Side-chain variants of a minibinder against a Deinococcus DNA-binding protein

The site on this DNA-binding protein from Deinococcus posed a problem of mixed chemistry. Its largely helical surface set valine, methionine and tryptophan among glutamates, histidines and an arginine, so a binder had to cover nonpolar groups without stranding polar ones away from water. All structures and outcomes here were computed, and no binding was measured.

Target sequence: MSQSKADLSIPRAVQDNACEGLRLREEHGFGGTEVGEHMAEQLAAGGALSEEEVRHVAQYFPRHAHDNLGQTGEGGDKPSRGYIAWLLWGGDEGRAWSEKAVAALDGEE

Starting binder, 84 residues: LKEQFRKIAEKVIADPTRERLEELARLMEEIVKEEMAAGPSDAVYDKALLTVMMKSGIKKYMSGEMSRKEIIKFAKKAKRVMLN

In silico complex, binder last:
Amino acid sequence: MSQSKADLSIPRAVQDNACEGLRLREEHGFGGTEVGEHMAEQLAAGGALSEEEVRHVAQYFPRHAHDNLGQTGEGGDKPSRGYIAWLLWGGDEGRAWSEKAVAALDGEE
Amino acid sequence: LKEQFRKIAEKVIADPTRERLEELARLMEEIVKEEMAAGPSDAVYDKALLTVMMKSGIKKYMSGEMSRKEIIKFAKKAKRVMLN
Repeated sequence: MSQSKADLSIPRAVQDNACEGLRLREEHGFGGTEVGEHMAEQLAAGGALSEEEVRHVAQYFPRHAHDNLGQTGEGGDKPSRGYIAWLLWGGDEGRAWSEKAVAALDGEE
Repeated sequence: LKEQFRKIAEKVIADPTRERLEELARLMEEIVKEEMAAGPSDAVYDKALLTVMMKSGIKKYMSGEMSRKEIIKFAKKAKRVMLN
């Protein structure tokens, strides 16, 4: 069986978004779950995801597209729980990257 | 099912052999399958992703890319998450 070569390397922007999500989660004490935090740690470290992992990342975003991704608190000066979670999973750039990666994987059949 | 998972997780934490790690991942898959059939939720999707990451982590541990300390830490996380 020939080896699939879809590029699953984590783009720098996705790594940066995951790092920011981890920073905000630490600062505010909320946003995402323990599993989201674990994903963000893997994204922030760089390298590549497995095929199954990237498919799960791509599935996160449409499930959560209607969450509050803005700011909360008095005067709107805190990131929302949903915004932090979105960043943990790679943010908008993570969505674009994971969808492109899944499309490439599906095209190799 | 969760009782079997708890027992294997404790064995992995004590000594992460290939056989124990493979059984851990298999039971994680079964828990996810059962819970997804009962009704998908964010918690179940979290468990599903963690299961996929565990399978990848086991491969890294067997190849030497992940340390014994790291796979034990991962198994402790799996025990906590999967039993909730």

The binder faced the target with its third and fourth helices. Each candidate was built on the current lead, initially the starting design, and compared with it.

1. The mutation p.Val52His replaced a valine in binder helix 3 that rested against target Glu52, Glu53 and His56. Predicted affinity was flagged as down, and the candidate was set aside. The histidine kept only the contact with target Glu52, suggesting that its larger, polar ring fitted this spot less well than valine.

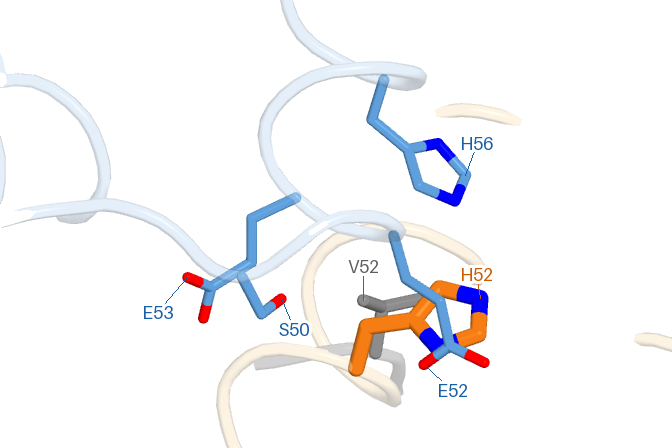
Binder p.Val52His near target Glu52, Glu53 and His56, with the old side chain in gray, the new one in orange and target residues in blue. The close-ups each come from a single predicted structure, whose polar contacts are dashed; a bond that most other predictions lack is treated as absent in the text.

2. The mutation p.Val52Tyr put a phenol ring in place of the same valine, beside target Glu52, Glu53 and His56. On this binder, it was predicted to loosen binding, so valine stayed. Tyrosine touched target Glu52 and His56 but missed Glu53, which binder Leu49 now reached. Bulk was again the likely difficulty, since two chemically different rings had both fared poorly.

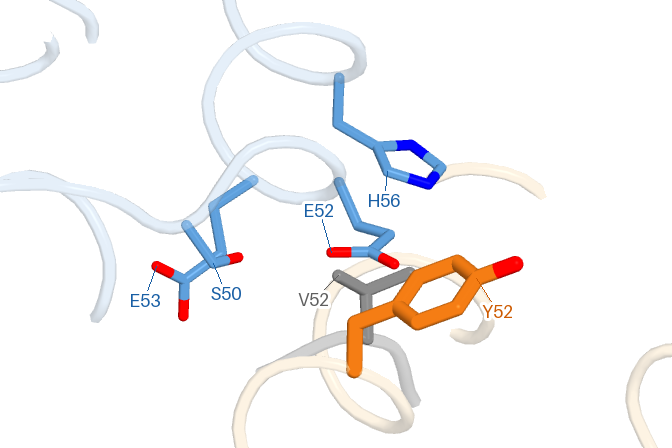
Binder p.Val52Tyr with target Ser50, Glu52, Glu53 and His56.

3. The mutation p.Asp46His changed a helix 3 aspartate that hydrogen-bonded to target Thr33 and lay against both Thr33 and Val35. Taken on its own, it appeared in the model to disfavor binding strongly, and it was dropped. Histidine met target Val35 and Trp89 but made no bond to Thr33, while binder Leu49 lost touch with Val35. The new ring contact apparently could not replace a polar anchor to the target loop.

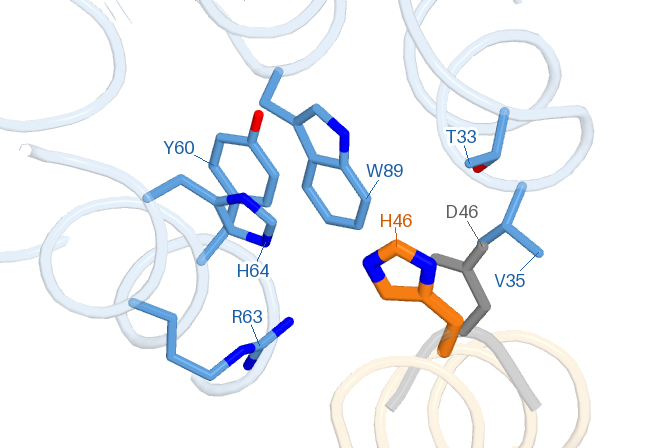
Binder p.Asp46His among target residues including Thr33, Val35 and Trp89.

4. The mutation p.Asp42Lys reversed the charge of a helix 3 residue that only grazed target Arg63 and His64. As long as it was included, the binder was expected to underperform the current lead, which therefore stood. Lysine leaned on target His64 and formed a salt bridge with target Asp67, gains that did not explain the result. A positive charge near target Arg63 may have been the offsetting cost.

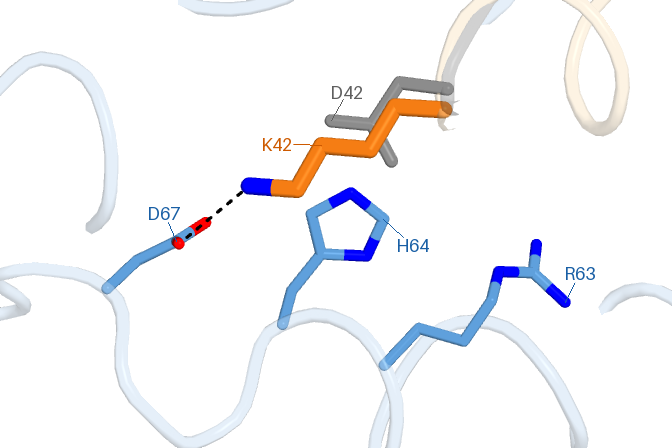
Binder p.Asp42Lys with target Arg63, His64 and Asp67.

5. The mutation p.Ser56Asp placed an acid on helix 3, where serine had lightly brushed target Glu53. The predicted affinity flag stayed about flat, and serine was retained. The aspartate sat close to the like charge of target Glu53, and binder Val52 lost its contact with that glutamate. Both changes looked unfavorable, although water may have screened the repulsion.

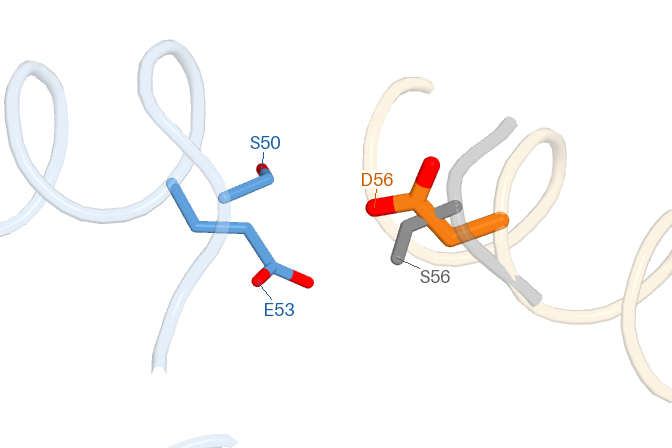
Binder p.Ser56Asp beside target Ser50 and Glu53.

6. The mutation p.Asp46Trp exchanged the aspartate at target Thr33 and Val35 for the largest aromatic side chain. This binder was predicted to hold the target far more loosely and was not kept. The tryptophan could not be placed reliably, so no contacts could be assigned to it. Loss of the carboxylate that bonded to Thr33 was a plausible cause, perhaps compounded by crowding.

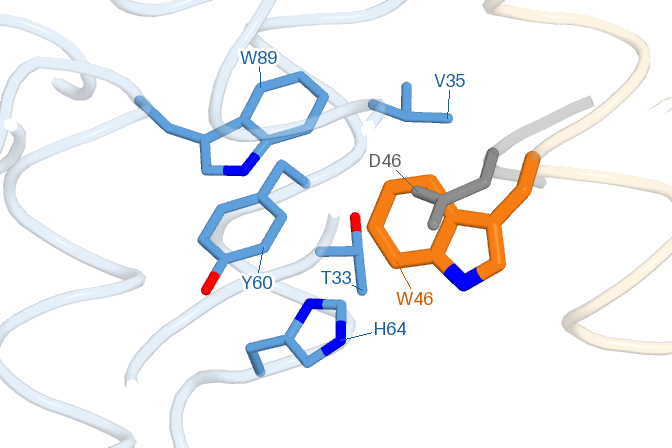
Binder p.Asp46Trp with target Thr33, Val35, Tyr60, His64 and Trp89.

7. The mutation p.Val52Ala trimmed the valine touching target Glu52, Glu53 and His56 to a methyl side chain. By itself, it appeared to favor binding in the prediction, and this candidate became the current lead. Alanine stayed against both target glutamates and gave up His56. Together with the histidine and tyrosine results, this suggested that a small residue let helix 3 sit more comfortably on the target.

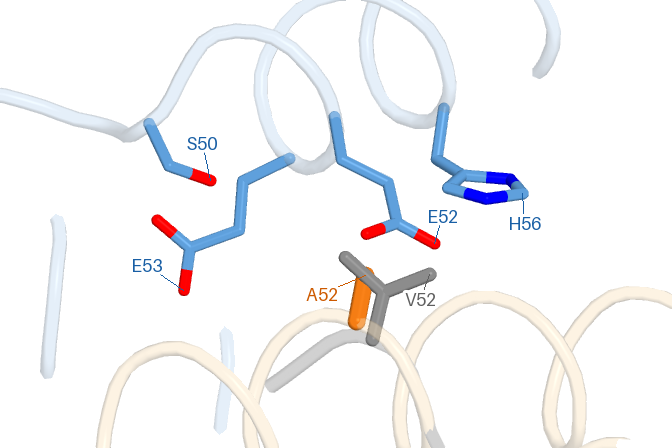
Binder p.Val52Ala with target Ser50, Glu52, Glu53 and His56.

8. The mutations p.Tyr45Phe and p.Leu50Met came together in helix 3, where the tyrosine had lain against target Arg63 and the leucine against target Val35. With both included, the binder was expected to trail the current lead, and neither was carried forward. Phenylalanine preserved the Arg63 contact, but methionine scarcely reached Val35, and binder Met53 lost target Gln42. Poorer nonpolar packing was a reasonable explanation, though neither mutation was tested separately.

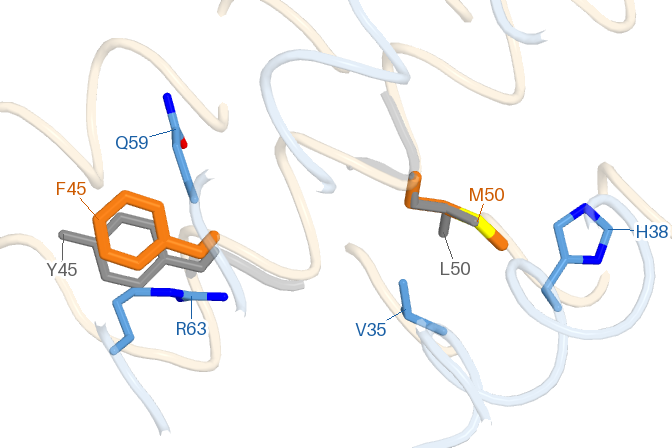
Binder p.Tyr45Phe and p.Leu50Met with target Val35, His38, Gln59 and Arg63.

9. The mutation p.Asp46Met substituted a flexible nonpolar chain for the aspartate bonded to target Thr33 and touching Val35. Computed affinity was flagged as down, leaving the current lead in place. Methionine settled against target Val35, Tyr60 and Trp89, and binder Asp42 gained a salt bridge with target Arg63. The adaptable chain may have limited the damage relative to the rings, but it apparently did not make up for the missing hydrogen bond.

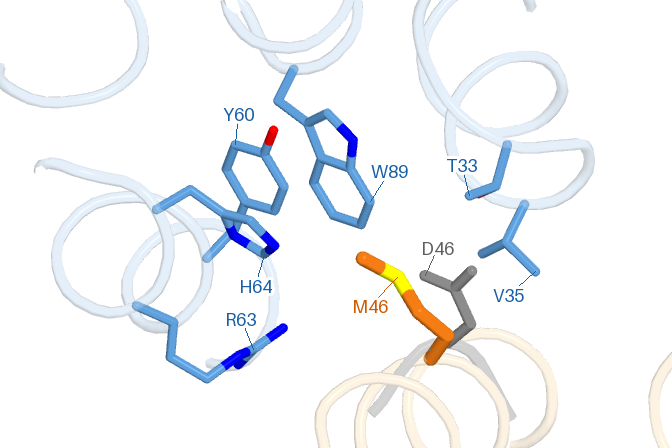
Binder p.Asp46Met among target residues including Thr33, Val35, Tyr60 and Trp89.

10. The mutations p.Phe74Leu and p.Lys77Leu altered helix 4. Both original residues touched target His38, and the lysine also hydrogen-bonded to it and lay along target Glu34. With this pair, the binder was predicted to bind more tightly, and it became the current lead. Both leucines met His38 and binder Leu77 still reached Glu34, although the hydrogen bond disappeared and binder Met53 lost target Gln42. Aliphatic cover may have suited the histidine ring, but the gain could not be assigned to either mutation.

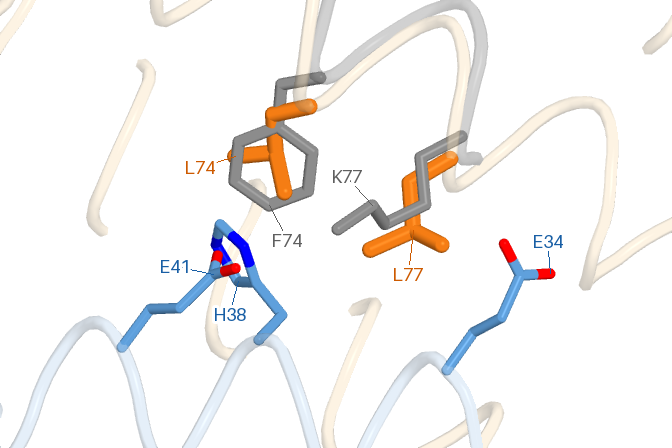
Binder p.Phe74Leu and p.Lys77Leu with target Glu34, His38 and Glu41.

11. The mutation p.Asp46Glu added a methylene to the acid that bonded to target Thr33 and touched Val35. Taken alone, it appeared roughly neutral for modelled binding, and aspartate stayed. Glutamate kept the hydrogen bond and lay against both residues. Elsewhere, binder Asp42 paired with target Arg63, and binder Leu49 lost target Val35. A carboxylate able to reach Thr33 seemed to matter more than its exact length.

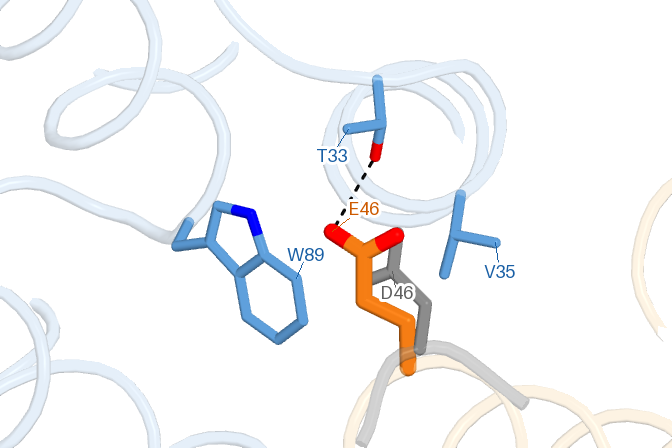
Binder p.Asp46Glu with target Thr33, Val35 and Trp89.

12. The mutations p.Leu49Gly and p.Arg80Pro replaced a helix 3 leucine nestled among target Val35, Met39, His56 and Trp89, and a helix 4 arginine salt-bridged to target Glu34. With both present, the binder was expected to track the current lead closely, and they were not adopted. Glycine only skimmed His56, and proline had no lasting target contact. However, binder Met53 regained target Gln42 and binder Ser56 hydrogen-bonded to target Glu53, while binder Glu29 approached the like-charged target Glu52. Gains and losses may have cancelled, even though glycine and proline both tend to destabilize helices.

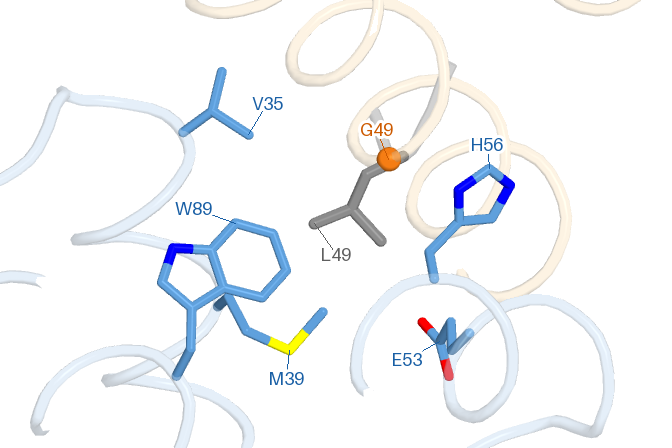
Binder p.Leu49Gly with target Val35, Met39, Glu53, His56 and Trp89.

13. The mutation p.Asp46Thr put a short, branched alcohol where aspartate bonded to target Thr33 and touched Val35. The predicted affinity flag went sharply down, and the candidate was discarded. Threonine retained Val35 but made no bond to Thr33, and a new salt bridge between binder Asp42 and target Arg63 did not rescue it. Polarity alone seemed insufficient, probably because the hydroxyl lacked the reach and charge of a carboxylate.

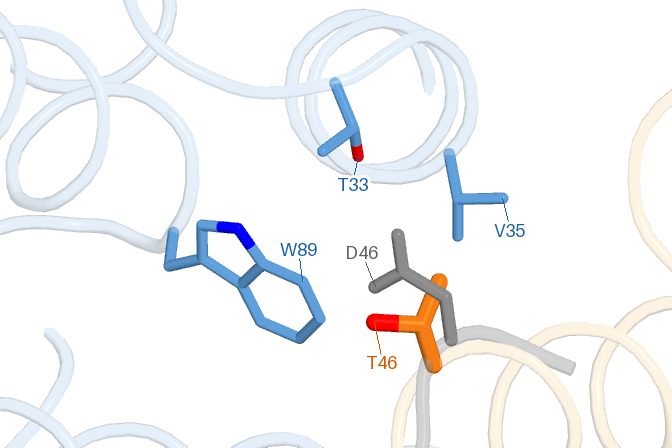
Binder p.Asp46Thr with target Thr33, Val35 and Trp89.

14. The mutations p.Ala48Ser and p.Leu74Ile changed a helix 3 alanine at the fringe of target His56 and the helix 4 leucine resting on target His38. This binder was predicted to bind much like the current lead, which was retained. Serine gained a hydrogen bond to His56, whereas isoleucine made only glancing contact with His38, and binder Ala52 lost target Glu53. The polar gain may have balanced the poorer packing, or each change may have mattered little.

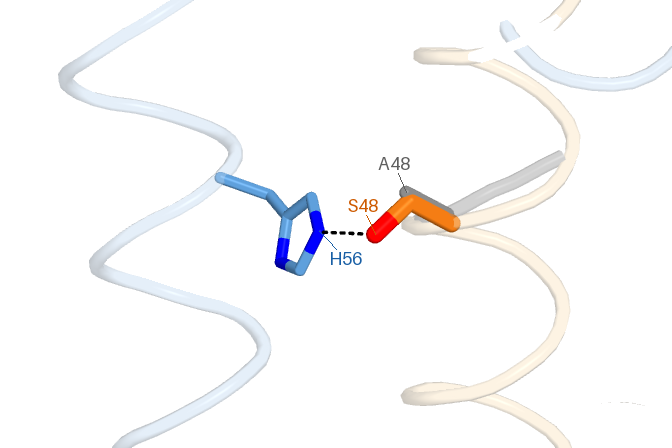
Binder p.Ala48Ser beside target His56.

15. The mutation p.Leu49Ala shortened the helix 3 leucine that contacted target Val35, Met39, His56 and Trp89. On its own, it appeared to favor computed binding, and this candidate became the current lead. Alanine kept only His56 and Trp89, but binder Met53 recovered target Gln42, and binder Ser56 both pressed against and hydrogen-bonded to target Glu53. Similar gains had accompanied glycine in candidate 12, suggesting that leucine had held neighboring residues off the target. Alanine probably relieved that crowding while supporting the helix.

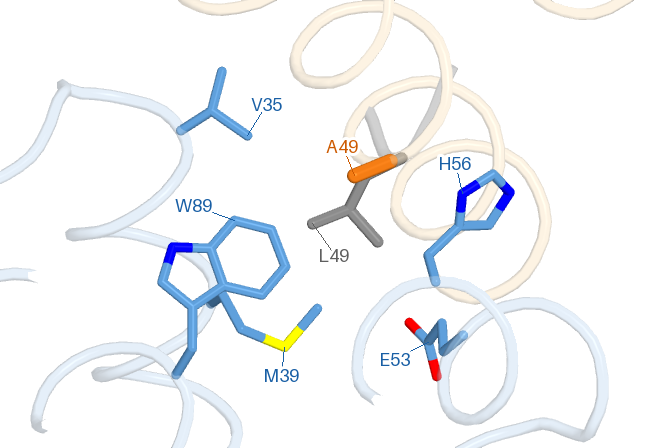
Binder p.Leu49Ala with target Val35, Met39, Glu53, His56 and Trp89.

16. The mutations p.Ala52His and p.Arg80Glu replaced the alanine against target Glu52 and Glu53 and the arginine paired with target Glu34. As long as both were included, the binder was expected to fall far short of the current lead, so neither was kept. Histidine touched target Glu52 and His56, hydrogen-bonding to the latter, while binder Glu80 faced the like charge of Glu34. Binder Ala49, Met53 and Lys55 lost their packing against target Trp89, Gln42 and Glu52, respectively. Crowding and repulsion could both have contributed, in unknown shares.

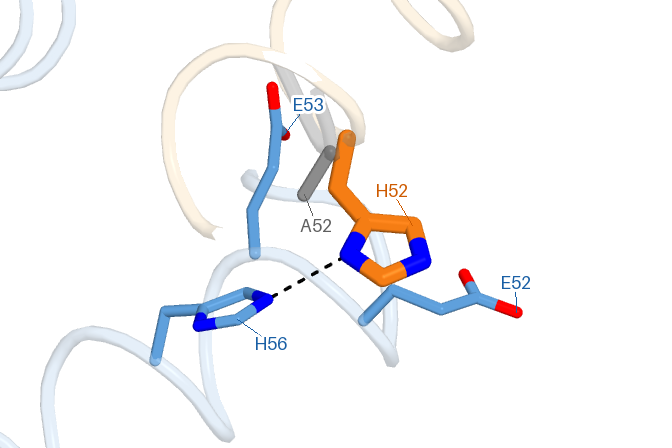
Binder p.Ala52His with target Glu52, Glu53 and His56.

17. The mutations p.Asp15Asn and p.Met66Lys changed two binder loop residues, neither in regular contact with the target. Predicted affinity was flagged as essentially flat, and the current lead stood. The new side chains also made no persistent contact, consistent with positions that contributed little to the interface.

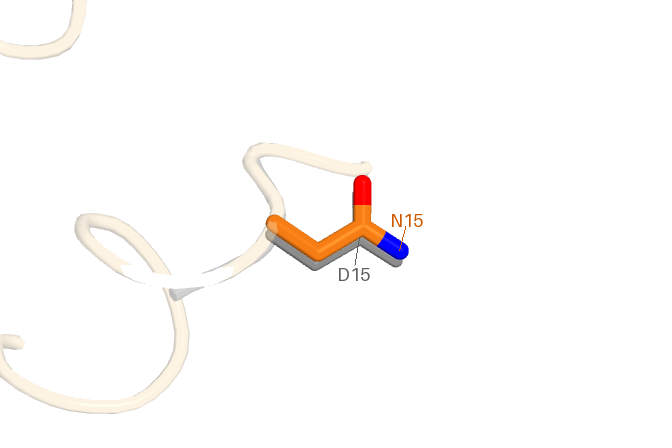
Binder p.Asp15Asn, with no target residue near enough to be drawn.

The best design overall was candidate 15, which carried p.Leu49Ala, p.Val52Ala, p.Phe74Leu and p.Lys77Leu. It was predicted to bind far better than the starting design, and its interface was modelled with confidence.

Final binder sequence: LKEQFRKIAEKVIADPTRERLEELARLMEEIVKEEMAAGPSDAVYDKAALTAMMKSGIKKYMSGEMSRKEIIKLAKLAKRVMLN

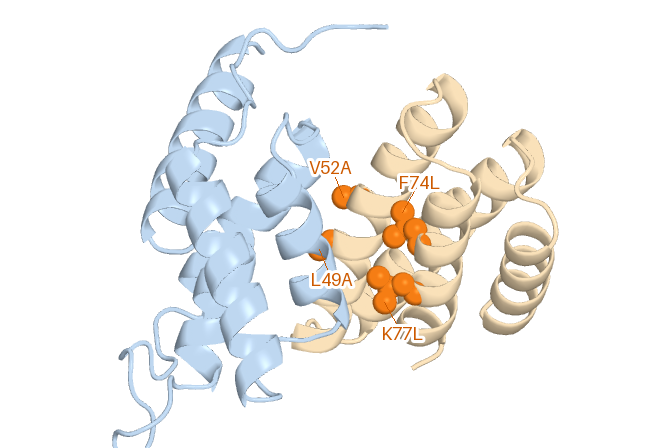
The whole final complex, with the target in pale blue, the binder in pale orange and side chains that differ from the start as orange spheres.

The predictions favored an acid at binder position 46, hydrogen-bonded to target Thr33. Aspartate and glutamate served about equally, whereas methionine was worse, and histidine, tryptophan and threonine were far worse. Further along helix 3, they favored alanine at binder positions 49 and 52, even though larger residues touched more of the target. In that arrangement, binder Met53 spanned target His38, Met39, Gln42 and Glu53, and binder Ser56 bonded to Glu53. Binder Tyr45 on target Arg63 and binder Leu50 on target Val35 were preferred to the paired replacement tried.

On helix 4, the predictions favored leucines at binder positions 74 and 77, taken as a pair, over target His38, with binder Val81 adding cover for target Val35. Binder Lys55 and Arg80 supplied positive partners for target Glu52 and Glu34, though neither salt bridge was tested alone. The changes to avoid, as modelled, were removing the carboxylate at binder position 46, placing a bulky ring at 52, introducing lysine at 42 and, less certainly, putting an acid at 80.